An arginine on a strand of replication restart protein PriB sits in the middle of the site this nanobody addresses, with hydrophobic side chains exposed nearby.

Target sequence: MTNRLELSGIICRTPLRKVSPSGIPHCQFVLEHRSVQEEAGFHRQAWCQMPVIISGHENQAITHSITVGSAVTVRGFISCHKAKNGLSKMVLHAEQIELIDSGD

Starting nanobody: EVQLLESGGGLVQPGGSLRLSCAASGFNFKRYIISWVRQAPGKGPEWVSGIYVVFGKTYYAASVKGRFTISRDNSKNTLYLQMNSLRAEDTAVYYCARDAVDSDYFENAPRGQGTLVTVSS

Co-folded model of the target and the binder:
Amino acid sequence: MTNRLELSGIICRTPLRKVSPSGIPHCQFVLEHRSVQEEAGFHRQAWCQMPVIISGHENQAITHSITVGSAVTVRGFISCHKAKNGLSKMVLHAEQIELIDSGD
Amino acid sequence: EVQLLESGGGLVQPGGSLRLSCAASGFNFKRYIISWVRQAPGKGPEWVSGIYVVFGKTYYAASVKGRFTISRDNSKNTLYLQMNSLRAEDTAVYYCARDAVDSDYFENAPRGQGTLVTVSS
């Protein structure tokens, strides 16, 4: 079953690095997305703050190049996780992160 | 405090050109989509163009595409709308607004007081 998401935006919360008890490194951040979409003949602003996690040794090099304000494209899959308060959180599990050239 | 200030409006003949400016302050200019929205007398607001400032990604309504160009100067926190090949139907008050792509959100979006553009022979 297909579960592929590509999302571009700005990192709006400081990336946090952790190592799980099994020794697997993880990096967590929040990606703020804004765009103009066409829907049913209308232009609409799309906006979200997507929690992102990137895991595994092979993926950690990029995590040292990103910070709040970094512009990135993230590719991966989405899954919901139950938080401690019982509410579900949607998380983007990153398989690729690319820095984007900002148009300064 | 979020502030947007439009300028550059005026009277111009059909086929003429005009450049509008929008000075932004009080917020992180690069983080947002900032738009031009126009309102003709007796009509509802019409979204014209927008730019996602950090990426320089531009968007245009079909009615203005090819005639209008949105741009920005990040060092001056300023947005521009270059309007070419102006027509009578472009006559409106032009507003610079943050997060106001859908006209239904315009009333509650941070915006300026507007600048009047009149296209008349």

In the starting complex, that arginine, R34, forms a salt bridge with binder D99 and lies against binder Y32, I33 and Y52. Every structure here, and every gain, loss or lack of change, is a computational estimate rather than a measurement. Each mutant is made from the running best and compared with it, and its swaps are kept only where stated.

## Mutant 1

Problem: What does A100L in CDR3 do?

Solution: A100L is predicted to destabilize the complex. The alanine only grazes target Q45, and the leucine version cannot be placed reliably. There may be too little room for a larger side chain.

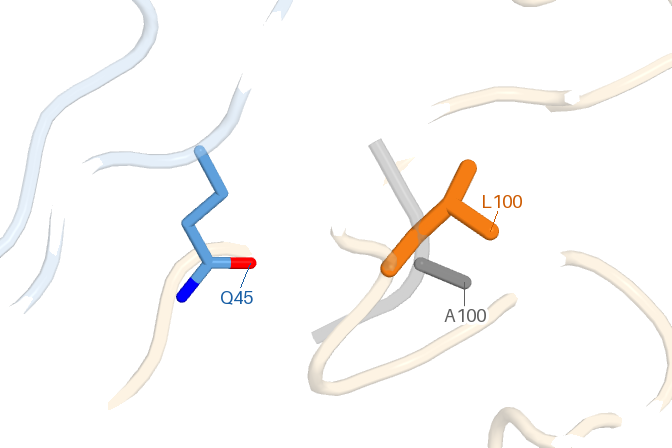
A100L beside target Q45, with the old side chain in gray, the new one in orange and target residues in blue. Here and below, any dashes link polar atoms that lie close in one sampled model; the text goes by what most predictions agree on, which may be fewer bonds.

## Mutant 2

Problem: How does F55Y, which adds a hydroxyl in CDR2, fare?

Solution: Predicted binding is weaker with F55Y. The phenylalanine rests on target G9, A71 and I100, while tyrosine yields no dependable pose. This nonpolar patch probably offers little compensation for burying a hydroxyl.

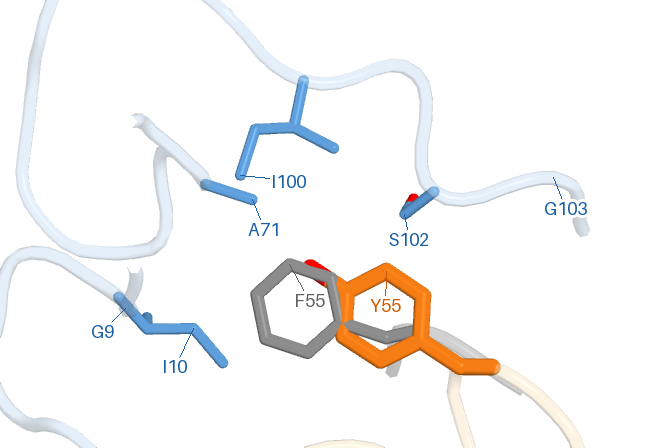
F55Y near target G9, I10, A71 and I100.

## Mutant 3

Problem: What follows from reversing a CDR1 charge with R31D?

Solution: The calculation disfavors R31D. The arginine makes a salt bridge with target E32 and a backbone hydrogen bond to target R34, despite sitting near that residue's positive charge. The mutant's placement is uncertain, but repulsion between aspartate and E32 is a plausible cause.

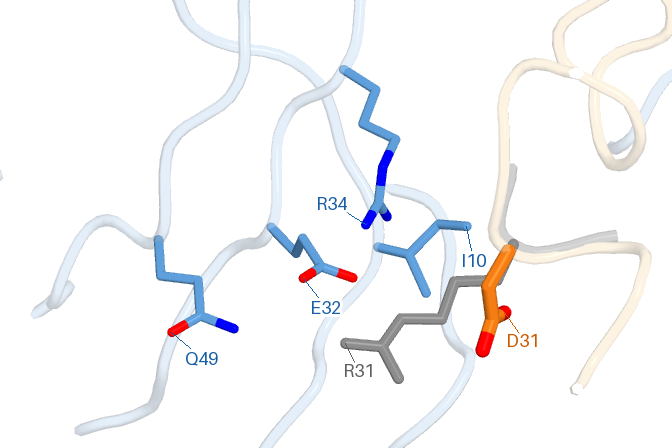
R31D with target I10, E32 and R34.

## Mutant 4

Problem: Does D104S in CDR3 matter?

Solution: D104S is predicted to be beneficial and joins the running best. It removes a negative charge, but neither residue holds a lasting contact with the target, so the contacts do not explain the gain.

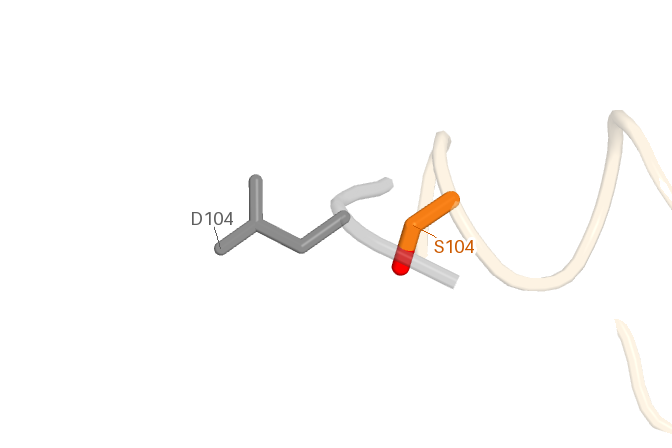
D104S, with no target residue close enough to draw.

## Mutant 5

Problem: What happens when R31W/Y32D/F55I alters CDR1 and CDR2 together?

Solution: R31W/Y32D/F55I is predicted to be severely damaging, and no trustworthy pose emerges. The swaps remove the arginine paired with target E32, the tyrosine against target R34, and the ring covering target S8, G9, A71 and I100. Their individual costs cannot be separated.

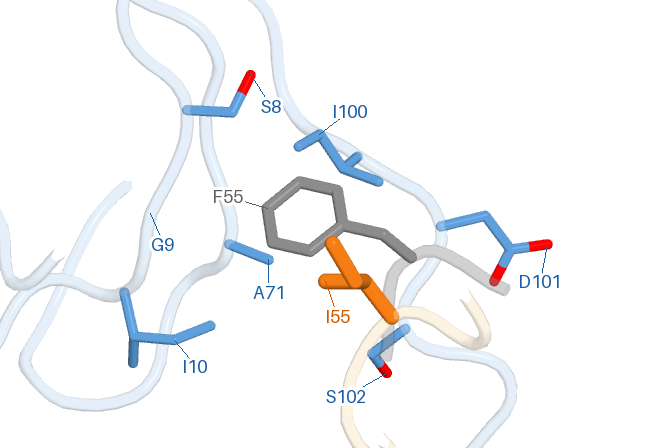
The F55I swap among target S8, G9, A71 and I100.

## Mutant 6

Problem: How does I33V/A100T/V101Y, spanning CDR1 and CDR3, compare?

Solution: I33V/A100T/V101Y gives weaker predicted binding. Binder I33 spans target R34, S35 and V36, whereas the shorter valine reaches only R34. Binder V101 nestles against target V36, H43, R44 and Q45, but tyrosine merely brushes H43 and R44. Threonine, like alanine, skims Q45.

Binder R31 also loses its backbone hydrogen bond. These losses seem to outweigh new contacts of binder F55 with target V72 and binder Y59 with target S35.

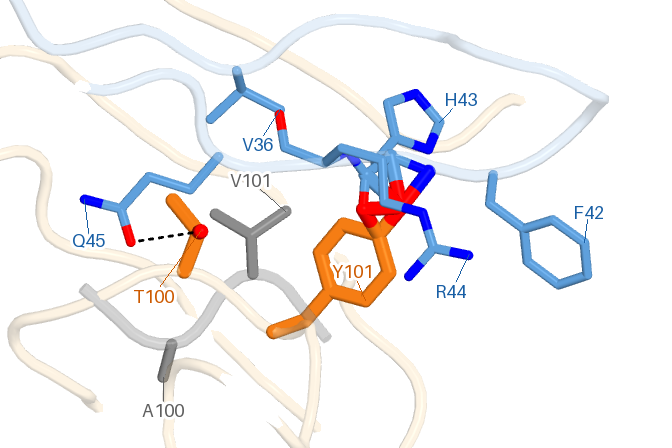
V101Y and A100T near target V36, H43, R44 and Q45.

## Mutant 7

Problem: What is the effect of the smaller side chains in R31T/I33G/D99G?

Solution: R31T/I33G/D99G is strongly disfavored by the calculation, leaving no credible pose. Gone are the side chains that pair with target E32, cover target R34 through V36, and link CDR3 to target R34 and Q45. Glycines may also loosen the loops, though no single swap can be blamed.

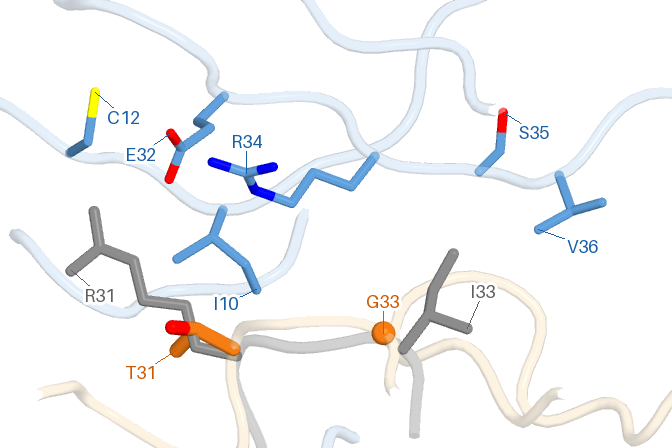
R31T and I33G with target E32, R34, S35 and V36.

## Mutant 8

Problem: What does I33Q in CDR1 do by itself?

Solution: I33Q is predicted to destabilize the complex greatly. Isoleucine lies across target R34, S35 and V36, and the glutamine version has no reliable placement. A flexible, polar amide is probably a poor substitute for a branched hydrocarbon against this strand.

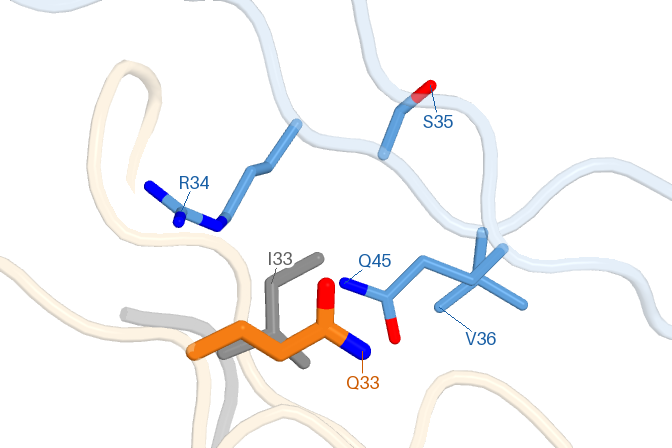
I33Q laid onto the earlier design's pose, beside target R34, S35, V36 and Q45.

## Mutant 9

Problem: And a ring at the same position, I33H?

Solution: Predicted binding is much weaker with I33H, and the pose is again unresolved. Flat, polar histidine presumably cannot reproduce isoleucine's fit along target R34 to V36. With the glutamine result, this suggests a need for aliphatic packing.

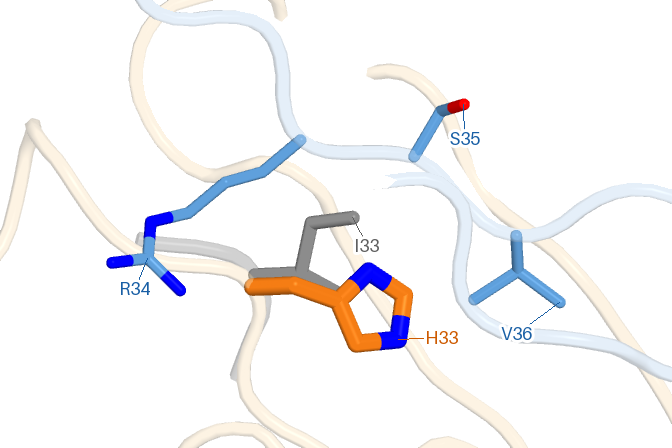
I33H against target R34, S35 and V36.

## Mutant 10

Problem: How does the complex respond to Y32R in CDR1?

Solution: Y32R is predicted to be deleterious. An aromatic ring resting on target R34 gives way to a positive charge beside it. Binder R31 loses its backbone hydrogen bond to R34 and binder D99 loses its salt bridge, suggesting that repulsion unsettles the surrounding network.

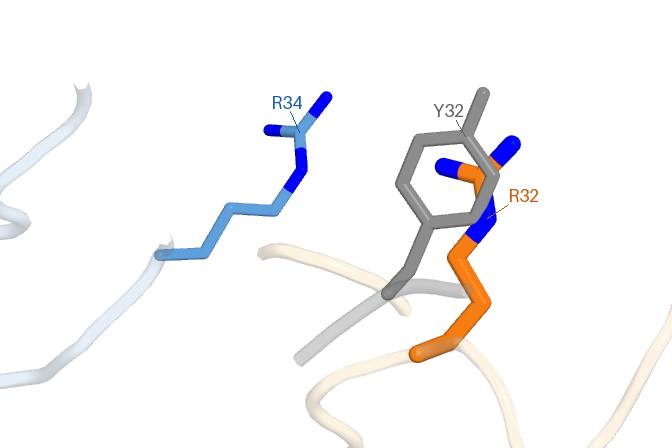
Y32R next to target R34.

## Mutant 11

Problem: What comes of K30R/R31N/Y105E in CDR1 and CDR3?

Solution: K30R/R31N/Y105E is predicted to stabilize the complex and becomes the running best. Binder R30 keeps the lysine's salt bridge with target D101 and adds a hydrogen bond to the backbone of target G69. Binder N31 gives up the bridge to target E32 but retains contact with target I10 and the backbone bond to target R34, without a like charge beside it.

Binder position 105 stops touching target Q45, while binder I33 gains Q45 and binder Y52 gains I10. The credit belongs to the combination.

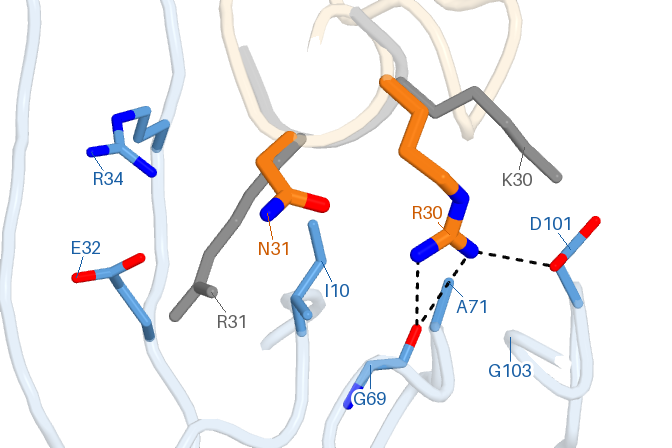
R31N and K30R with target I10, E32, R34, G69 and D101.

## Mutant 12

Problem: Where does R30E/Y52K/F55W, in CDR1 and CDR2, lead?

Solution: R30E/Y52K/F55W is predicted to be highly deleterious, with no convincing pose. Judging from the running best, glutamate would face target D101, lysine would replace a ring lying on target I10 and R34, and tryptophan would crowd the patch around target A71. Both repulsion and bulk could contribute.

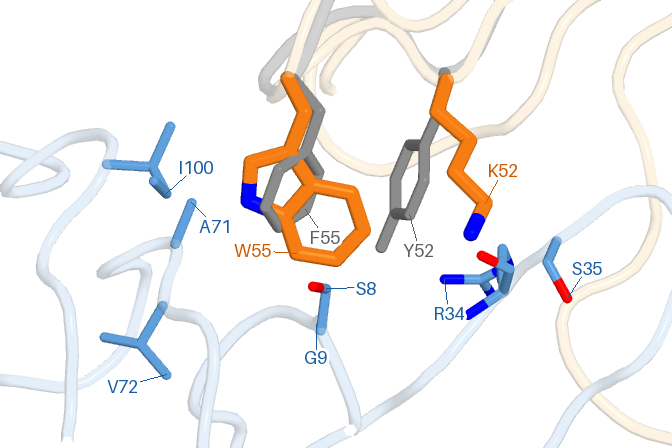
F55W and Y52K laid onto the earlier design's pose, near target G9, R34, A71 and I100.

## Mutant 13

Problem: What if N31G removes this CDR1 side chain?

Solution: N31G is predicted to be about neutral, and the running best keeps asparagine. Glycine loses contact with target I10 but preserves the backbone hydrogen bond to target R34. The main chain seems to do much of the work here.

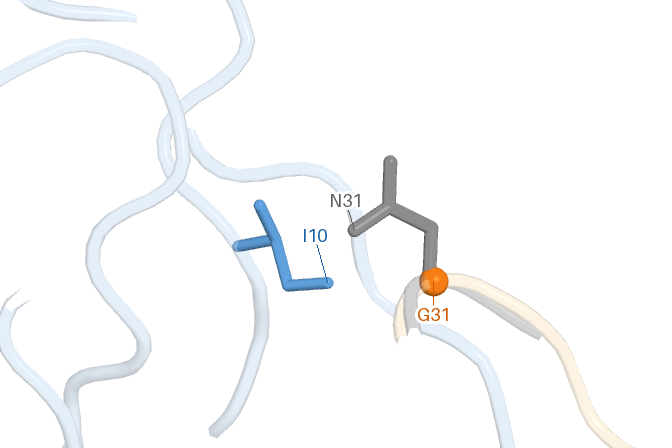
N31G beside target I10.

## Mutant 14

Problem: How does Y59N in CDR2 turn out?

Solution: The calculation strongly disfavors Y59N. Tyrosine leans on target V36, which the shorter asparagine scarcely reaches. Binder I33, Y52 and V101 also lose contact with target Q45, I10 and H43, respectively, so the ring may help seat the whole binding face.

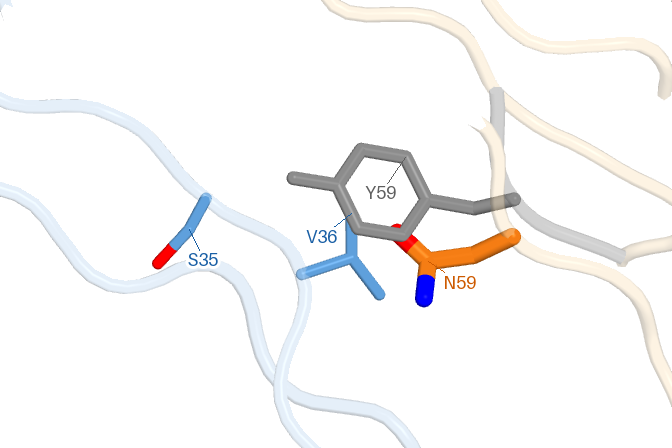
Y59N near target S35 and V36.

## Mutant 15

Problem: What about R30K/N31R/S103D, which restores the starting CDR1 and adds an acid to CDR3?

Solution: R30K/N31R/S103D weakens predicted binding. Lysine keeps the salt bridge with target D101 but loses the bond to target G69. Arginine regains target E32 along with the like charge near target R34, and binder Y52 leaves target I10. Binder position 103 has no persistent contact either way. Recovering a salt bridge evidently does not guarantee a net gain.

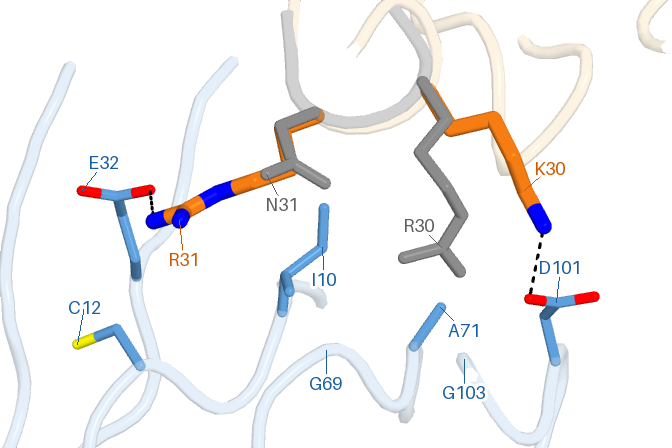
N31R and R30K with target I10, E32, G69 and D101.

## Mutant 16

Problem: What does F55W in CDR2 do alone?

Solution: F55W is predicted to be very damaging. Phenylalanine fits against target S8, G9, A71 and I100, whereas the tryptophan version cannot be positioned with confidence. As tyrosine is also disfavored, the patch probably has little room beyond a plain phenyl ring.

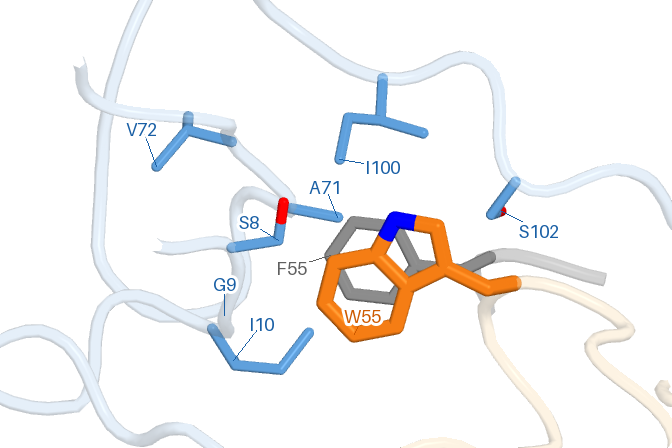
F55W among target S8, G9, A71 and I100.

## Mutant 17

Problem: What results from D102S in CDR3?

Solution: D102S is predicted to be advantageous and is carried forward. The aspartate pairs with target R44 in the starting design, but by now it only brushes target H43, as does serine. Binder E105 gains a hydrogen bond to the backbone of target Q45, so the benefit may come indirectly, through a small adjustment of the loop.

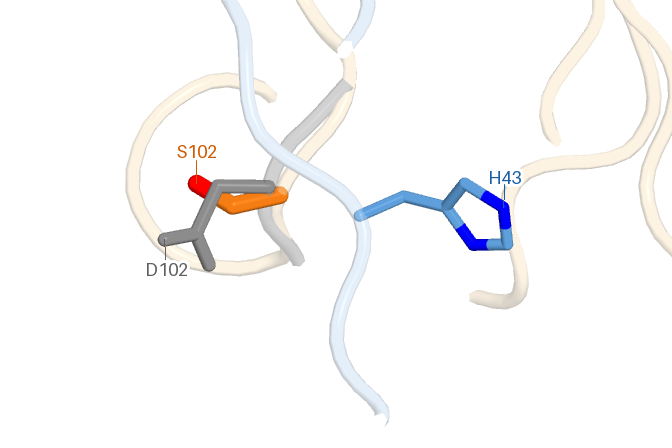
D102S beside target H43.

## The resulting design

The overall best carries K30R/R31N/D102S/D104S/Y105E. The calculation favors it over the start by a large margin, and its predicted interface is moderately confident.

Final nanobody: EVQLLESGGGLVQPGGSLRLSCAASGFNFRNYIISWVRQAPGKGPEWVSGIYVVFGKTYYAASVKGRFTISRDNSKNTLYLQMNSLRAEDTAVYYCARDAVSSSEFENAPRGQGTLVTVSS

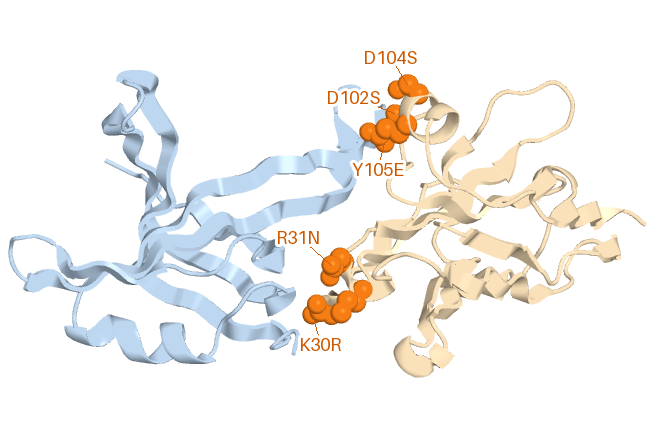
The whole final complex, with the target in pale blue, the binder in pale orange and side chains that differ from the start as orange spheres.

## What PriB wants from a binder

The predictions favor surrounding target R34 with binder aromatics at 32 and 52, isoleucine at 33, aspartate at 99 and a backbone hydrogen bond from 31, where asparagine and glycine do about equally well. Arginine at binder position 30, favored as part of a combination, reaches target G69 and D101.

Nonpolar packing carries much of the rest. The calculations prefer binder F55 on the patch around target A71 and I100, binder Y59 on target V36, and compact binder V101 against target V36 and H43 to Q45. Serine is favored over aspartate at binder positions 102 and 104, despite little direct contact.

In the binder, the predictions argue against an acid at 31, a positive charge at 32, polar replacements at 33, larger rings at 55 and a short polar side chain at 59.